# Tuning a minibinder against a Flavobacteriaceae outer membrane protein

The target is an outer membrane protein beta-barrel domain-containing protein from Flavobacteriaceae.

Target sequence: MKKLLVIAALAFAGLGVVNAQEGSFNGGVNVGFPTGDTSDVSSFAMSVEANYLFDVSETFKVGPSISYLHYFGKDIEINGFGTIEVKDSGFLPVAAAARFVASEKFSVGADLGYGIGISPSGQEGAFYYRPMIGYSVSENVMLQATYTGMSKNSNTVSNFGVGAMFAL

Starting binder sequence: SEEEKKIIKEFLKDQEEFIKEYKKDRKKLVKTFKKIEKVAGKDREKYIKLTEKFSKLLIKFAKKVIKYGLKAVKTAKKLEALD

Structure prediction before any mutation:
Amino acid sequence: MKKLLVIAALAFAGLGVVNAQEGSFNGGVNVGFPTGDTSDVSSFAMSVEANYLFDVSETFKVGPSISYLHYFGKDIEINGFGTIEVKDSGFLPVAAAARFVASEKFSVGADLGYGIGISPSGQEGAFYYRPMIGYSVSENVMLQATYTGMSKNSNTVSNFGVGAMFAL
Amino acid sequence: SEEEKKIIKEFLKDQEEFIKEYKKDRKKLVKTFKKIEKVAGKDREKYIKLTEKFSKLLIKFAKKVIKYGLKAVKTAKKLEALD
Repeated sequence: MKKLLVIAALAFAGLGVVNAQEGSFNGGVNVGFPTGDTSDVSSFAMSVEANYLFDVSETFKVGPSISYLHYFGKDIEINGFGTIEVKDSGFLPVAAAARFVASEKFSVGADLGYGIGISPSGQEGAFYYRPMIGYSVSENVMLQATYTGMSKNSNTVSNFGVGAMFAL
Repeated sequence: SEEEKKIIKEFLKDQEEFIKEYKKDRKKLVKTFKKIEKVAGKDREKYIKLTEKFSKLLIKFAKKVIKYGLKAVKTAKKLEALD
């Protein structure tokens, strides 16, 4: 994981050096509440994210995104048998992010890509999608609400999240 | 180490390729969106065709982000294996 953070930082730094006048960096943190079938095996999710967005127009932005998404496992009680522990899951979504600035304070958008499985060992990746709405409380801070989904072979891992994005 | 340098050189080559493709995709996305803006509310058939083209360009861009993201993870795993 430490080496992955170094490689991600170098990749994003390279984008900034070459493209500094054509885009903007954003970083953020989110907490998530598992939904659907995911709520049976996970109690809580957290993520950190970064993106680099360029202007397609005055109101529409697109760019690459990377994040670390962590689901905390929860114990499952089976009547008459006892408790089964579910391990935490870690993913590294890589995606294209799109944002539409709907008004001075409101944005809507989505991230689409792939959630790379990181932990536990053998964790499979899945198609990643994250629609969002954002409310800008300042020029540099946007609060956001998100729905994160990862789907493979009819299985979906999902959460509803809230967080903050910071212009860097 | 010599092996670490080899792995990092591979990553830098991948990064250069991604930046080159990113610049190409950025230009196509901006150009196509400007065309959509010019026909919106004026030519419904062209608007639909251009919106479809823009969507396909976004998908291609997302696929490249995935491709190079997977390569970056592979590089990180190679470096971790040397420890």

All structures and binding effects described here are computed predictions, not laboratory measurements.

## 1. E37D, F61Y and E80K

The first candidate combines E37D, F61Y and E80K, and its predicted affinity is far lower than the starting design's. Originally, binder Glu37 grazes target Ser57, Phe61 rests on the target's strands at Val62, Gly63, Pro64 and Ala96, and Glu80 hydrogen-bonds to the target's Met1 backbone while touching Lys3. The variant cannot be placed reliably, and the three effects cannot be separated here.

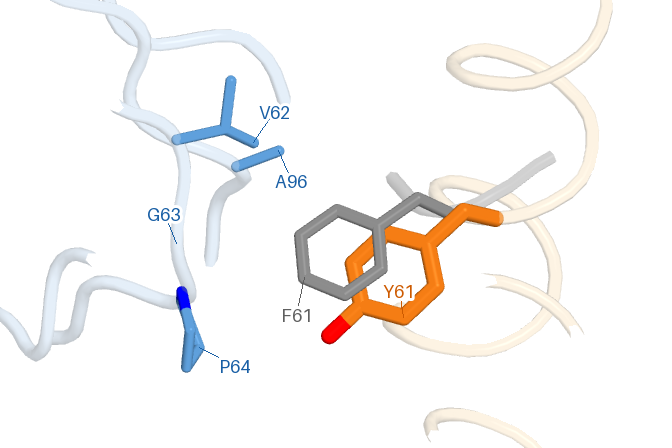
F61Y laid onto the earlier pose, with the old side chain gray, the new one orange, and target Val62, Gly63, Pro64 and Ala96 blue. In every panel, a dashed line is a polar contact in that particular model; the description keeps to bonds found in a majority of the models.

## 2. F61Y

Alone, F61Y is predicted to impair binding severely. No dependable pose emerges, although tyrosine adds only a hydroxyl. The nonpolar patch around target Val62 and Pro64 probably offers that group no hydrogen bond to repay the water it must shed.

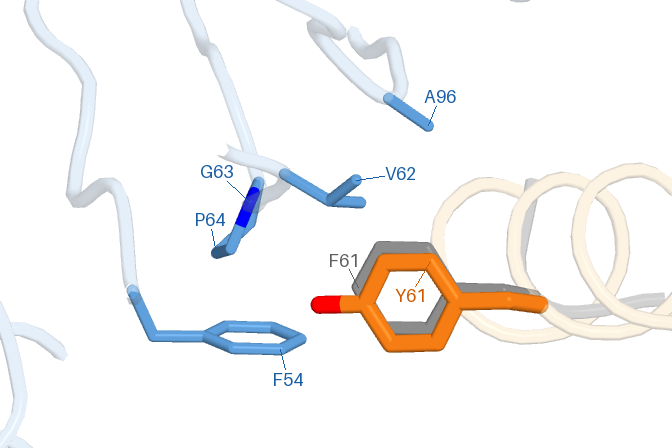
F61Y beside target Phe54, Val62, Gly63, Pro64 and Ala96.

## 3. L29Y

L29Y comes out far behind in the prediction. Leu29, on the binder's first helix, lightly touches target Phe54, Val56 and Val62. Tyrosine leaves the binding mode uncertain, perhaps because its long, polar-tipped ring cannot fit this hydrophobic space.

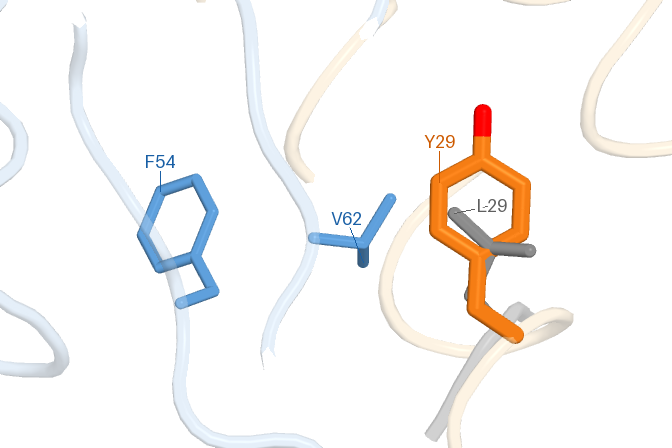
L29Y near target Phe54 and Val62.

## 4. L58M

The replacement L58M is predicted to be neutral. From the binder's second helix, leucine and methionine both lie against target Val62, suggesting that either medium-sized hydrophobic side chain serves. The starting design remains the baseline.

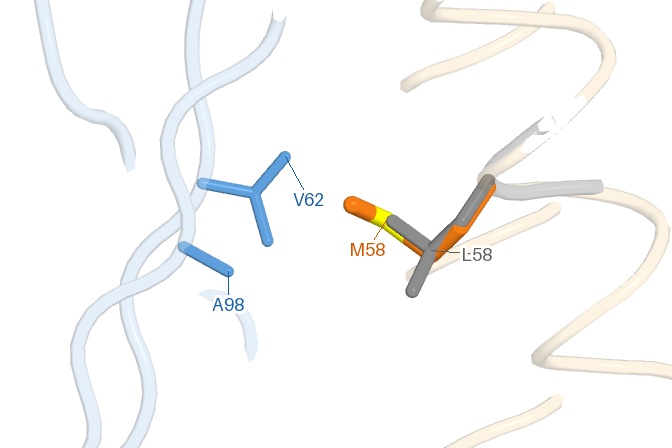
L58M with target Val62 and Ala98.

## 5. I66V

I66V is superior by the score and becomes the baseline. Binder Ile66, on the second helix, meets target Gly113 and Tyr114; valine keeps both and adds Val94. Being one carbon smaller may let it settle closer to the target's strands.

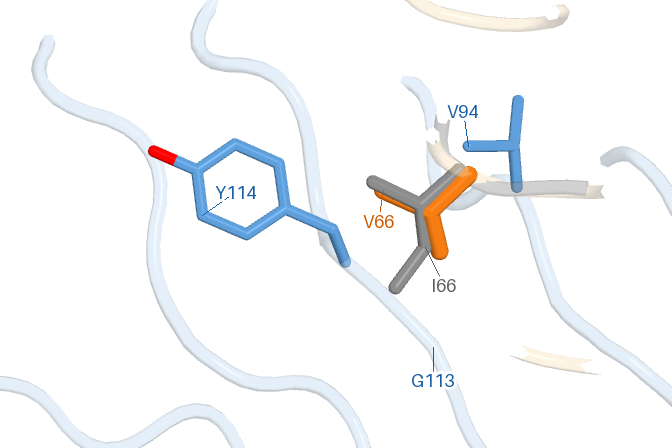
I66V among target Val94, Gly113 and Tyr114.

## 6. Y22F, A62S and V66I

Together, Y22F, A62S and V66I are predicted to be strongly deleterious. Binder Phe22 keeps target Leu15 and Phe54 but trades Asn19 for Tyr52 and Pro64. Binder Ser62 hydrogen-bonds to the backbone of target Leu112, which alanine only brushes, while Ile66 gives up target Val94. Elsewhere, binder Phe18 and Val73 lose target Leu15 and Leu4, respectively. Undoing I66V probably contributes, but the blame cannot be divided.

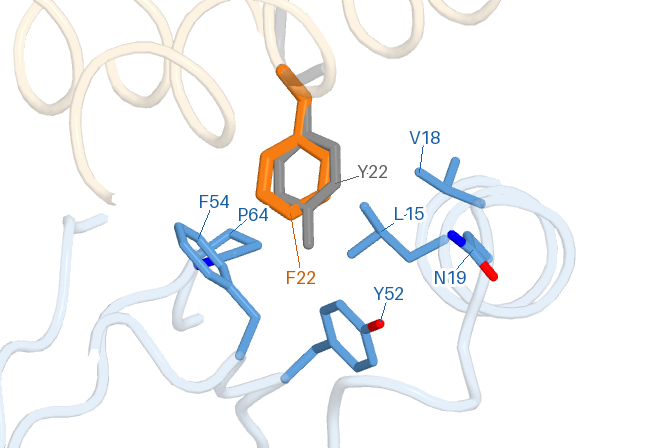
Y22F amid target Leu15, Asn19, Tyr52, Phe54 and Pro64.

## 7. F61L

With F61L, predicted affinity is far lower. No convincing complex forms once the ring over target Gly63 and Pro64 is gone. Leucine is still hydrophobic, so this result and F61Y together suggest a need for a broad, flat side chain without a polar tip.

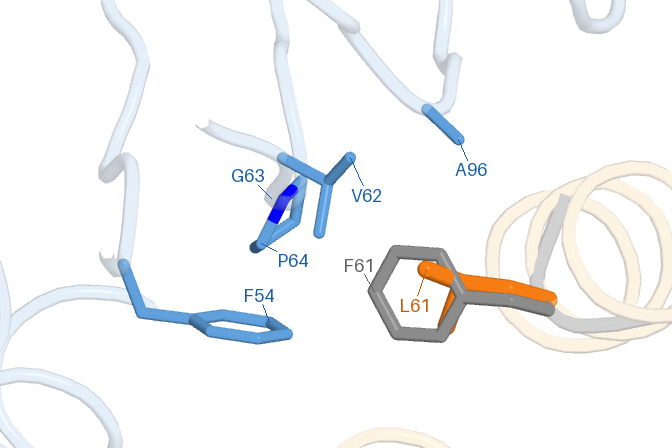
F61L facing target Phe54, Val62, Gly63, Pro64 and Ala96.

## 8. A62M

A62M is far inferior by the score. On the binder's second helix, methionine presses against target Ala96 and Leu112, which alanine hardly reaches. Binder Val30 and Val73 gain contacts too, but Ile19, Val65 and Val66 lose target Val18, Ala95 and Tyr114, respectively. The added bulk seems to shift the binder, buying local packing at the expense of the wider fit.

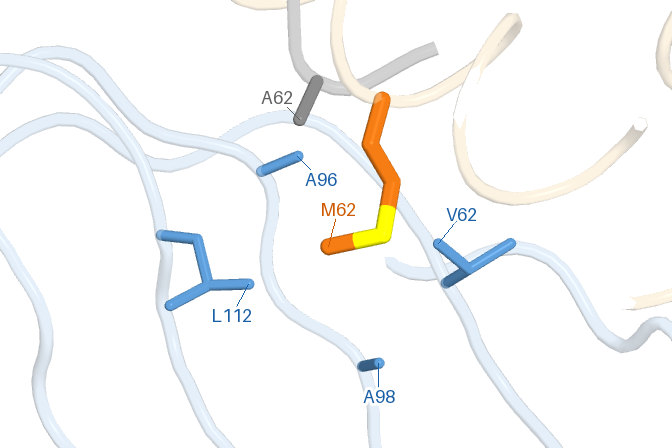
A62M beside target Val62, Ala96, Ala98 and Leu112.

## 9. F33L

F33L is predicted to impair binding greatly. Phe33, on the binder's first helix, covers target strand residues Val56, Ser57 and Phe60. The leucine variant has no trustworthy pose, plausibly because it offers less surface and no aromatic partner for target Phe60.

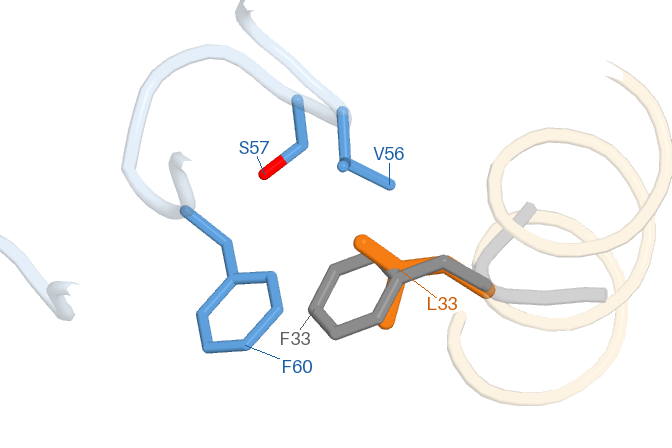
F33L with target Val56, Ser57 and Phe60.

## 10. D83R

The D83R candidate falls far behind in the prediction. Asp83, in the binder's terminal loop, forms a salt bridge with target Lys3, whereas arginine finds no stable partner. Reversing the charge likely turns attraction into repulsion.

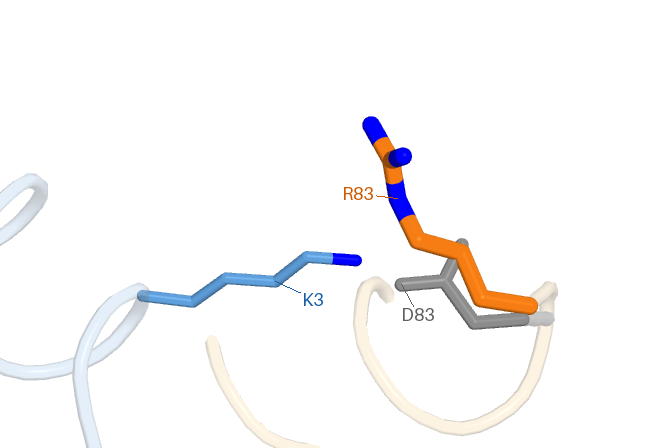
D83R near target Lys3.

## 11. I19A

Predicted affinity is lower with I19A. Ile19, on the binder's first helix, leans on Val18 in the target's helix. Alanine scarcely reaches that residue, so lost hydrophobic packing is the likely cost.

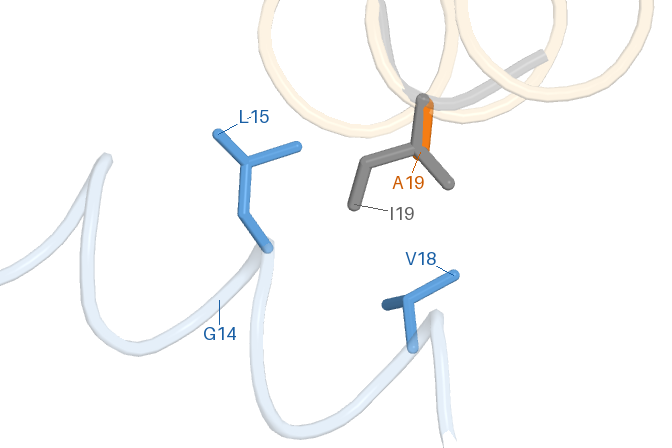
I19A opposite target Gly14, Leu15 and Val18.

## 12. V73S

V73S comes out about level in the prediction and is not kept. Val73, on the binder's second helix, contacts target Leu4 and Ile116, while serine only skims them. The contacts do not explain why this loss is tolerated.

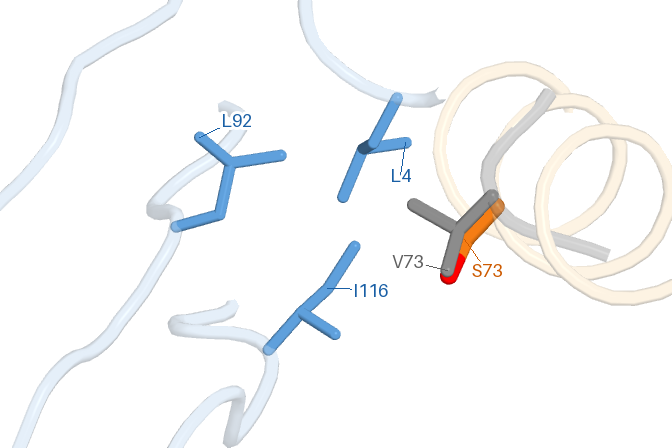
V73S with target Leu4, Leu92 and Ile116.

## 13. F18Y, L29I and L70F

The combination of F18Y, L29I and L70F is predicted to be beneficial, and all three join I66V in the baseline. Binder Tyr18 touches target Leu15 more lightly than phenylalanine does. Binder Ile29 turns glancing contacts with target Phe54 and Val56 into closer packing, and Phe70 keeps leucine's target partners, Tyr114 and Ile116. Binder Val30 and Phe61 also pick up target Phe54. A tighter cluster around that ring may explain the gain, but no single replacement can be credited.

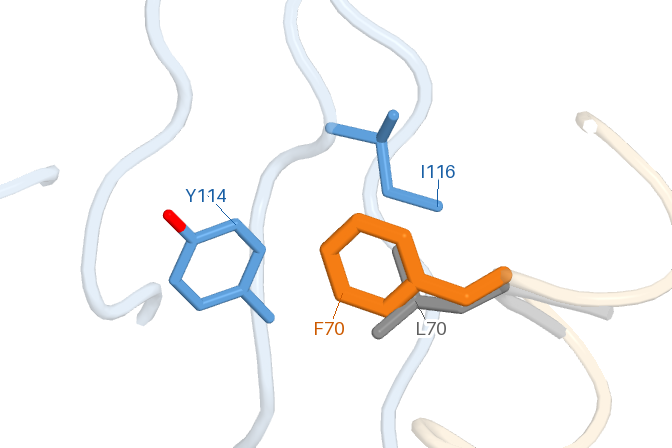
L70F against target Tyr114 and Ile116.

## 14. F33E, F70L and L79A

A candidate carrying F33E, F70L and L79A is far inferior by the score. In the baseline, binder Phe33 covers target Val56, Ser57 and Phe60, Phe70 meets target Tyr114 and Ile116, and Leu79 touches target Lys3 and Ile7. The variant's placement is unresolved. Given F33L, putting a charge at position 33 is a reasonable suspect, though the other replacements may contribute.

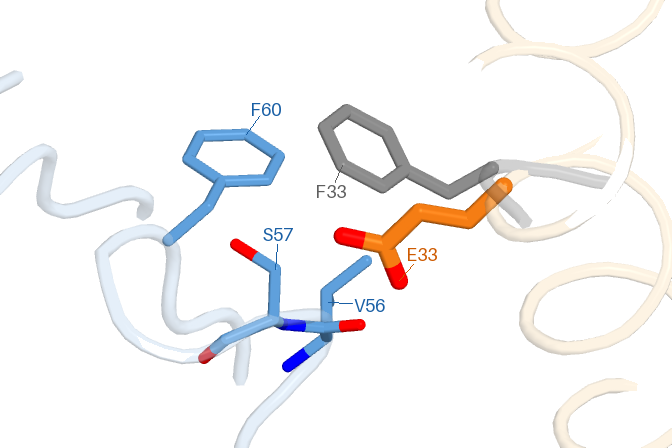
F33E laid onto the earlier pose, beside target Val56, Ser57 and Phe60.

## 15. A72I

A72I is predicted to improve binding and is carried forward. Ala72, on the binder's second helix, just reaches target Ile7; isoleucine nestles against Ile7, Ala8 and Ala11, apparently filling a nonpolar gap along the target's helix. Binder Leu12 and Ile19 also gain target Leu10 and Gly14, respectively, while binder Gln15 exchanges packing against target Ala11 for a hydrogen bond to the Leu10 backbone.

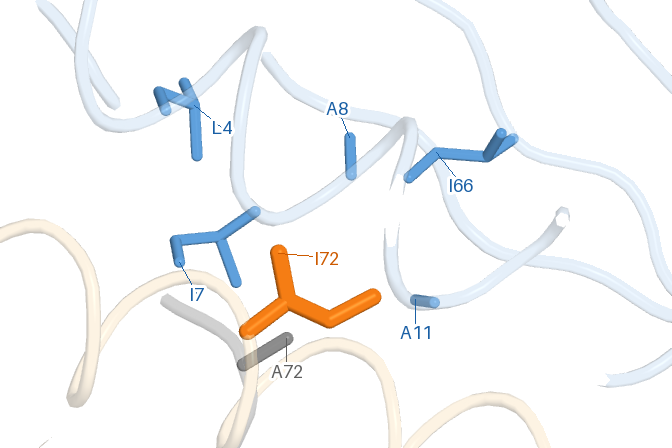
A72I alongside target Leu4, Ile7, Ala8 and Ala11.

## 16. Y22E

Y22E comes out behind in the prediction. Tyr22, on the binder's first helix, spans the target's helix at Leu15 and its strands at Phe54 and Pro64. Glutamate instead hydrogen-bonds to target Asn19. Binder Tyr18 gains target Leu15, but binder Ile19, Arg26 and Phe61 lose some packing. The new bond apparently cannot make up for the ring.

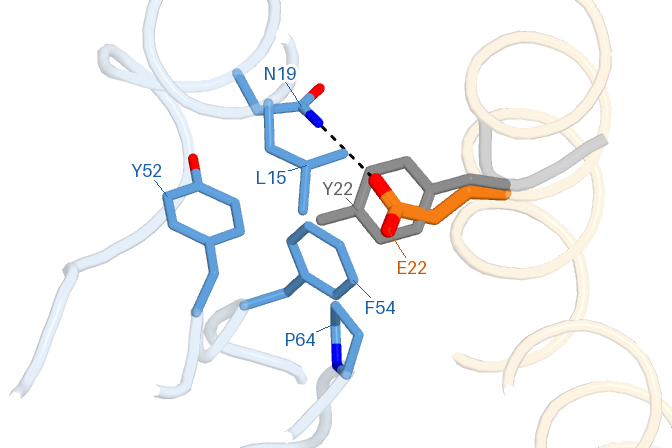
Y22E among target Leu15, Asn19, Tyr52, Phe54 and Pro64.

## 17. I19Q, R26A and V66P

With I19Q, R26A and V66P, predicted affinity is far lower. In the baseline, binder Ile19 meets target Gly14 and Val18, and Val66 sits against target Val94, Gly113 and Tyr114. Binder Arg26 hydrogen-bonds to target Asn19 and forms a salt bridge with Glu22. The variant yields no reliable pose. Glutamine adds polarity, alanine removes a charge and proline tends to break helices, so any of them could be responsible.

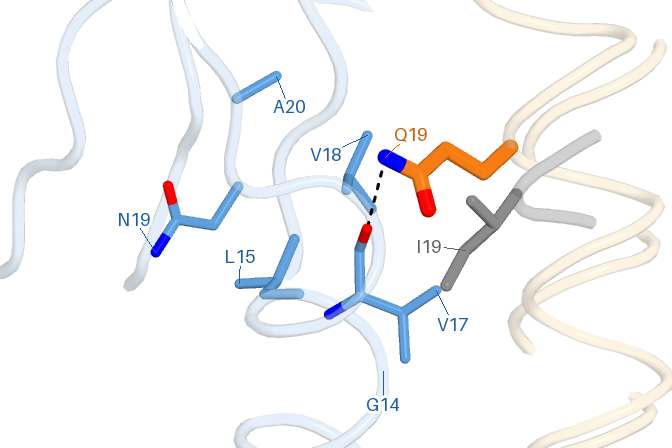
I19Q near target Gly14, Leu15, Val18 and Asn19.

## What this target wants from a binder

The best design is candidate 15, which carries F18Y, L29I, I66V, L70F and A72I. It comes out far ahead of the start in the prediction, with a confidently modelled interface.

Final sequence: SEEEKKIIKEFLKDQEEYIKEYKKDRKKIVKTFKKIEKVAGKDREKYIKLTEKFSKLLIKFAKKVVKYGFKIVKTAKKLEALD

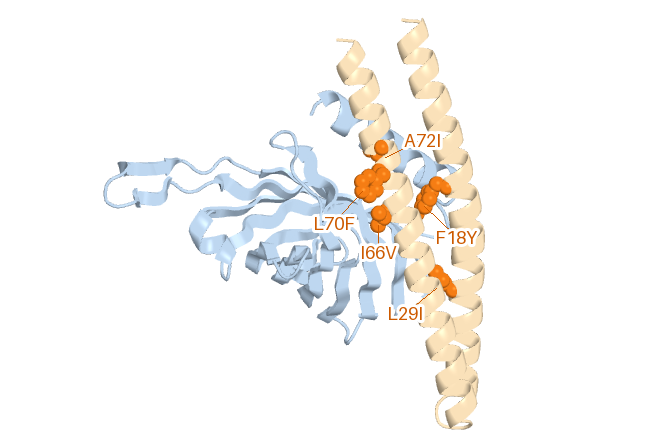
The final complex, with the target pale blue, the binder pale orange and side chains that differ from the start as orange spheres.

The predictions favor a largely hydrophobic face that covers both the target's N-terminal helix and its strands. Aromatic binder residues appear to anchor it: Phe61 over target Gly63 and Pro64, Phe33 beside target Phe60, and Tyr22 between helix and strands.

Around these anchors, side chain size matters. The predictions prefer isoleucine to alanine at binder positions 19 and 72, facing the target's helix, but favor compact Ala62 and Val66 against the strands. Ile29 and Phe70 are supported only as a group with Tyr18. Position 58 tolerates methionine, and position 73 serine.

At the edges, binder Arg26 pairs with target Glu22, and binder Glu80 lies by target Lys3. Aspartate is also preferred to arginine at position 83, although its salt bridge is not among the final contacts.

The predictions argue against adding a hydroxyl to binder Phe61, removing the rings at 22, 33 or 61, and introducing bulk such as tyrosine at 29 or methionine at 62. Positive charge near target Lys3 is disfavored as well, and proline within a helix, though tried only in combination, is best avoided on general grounds.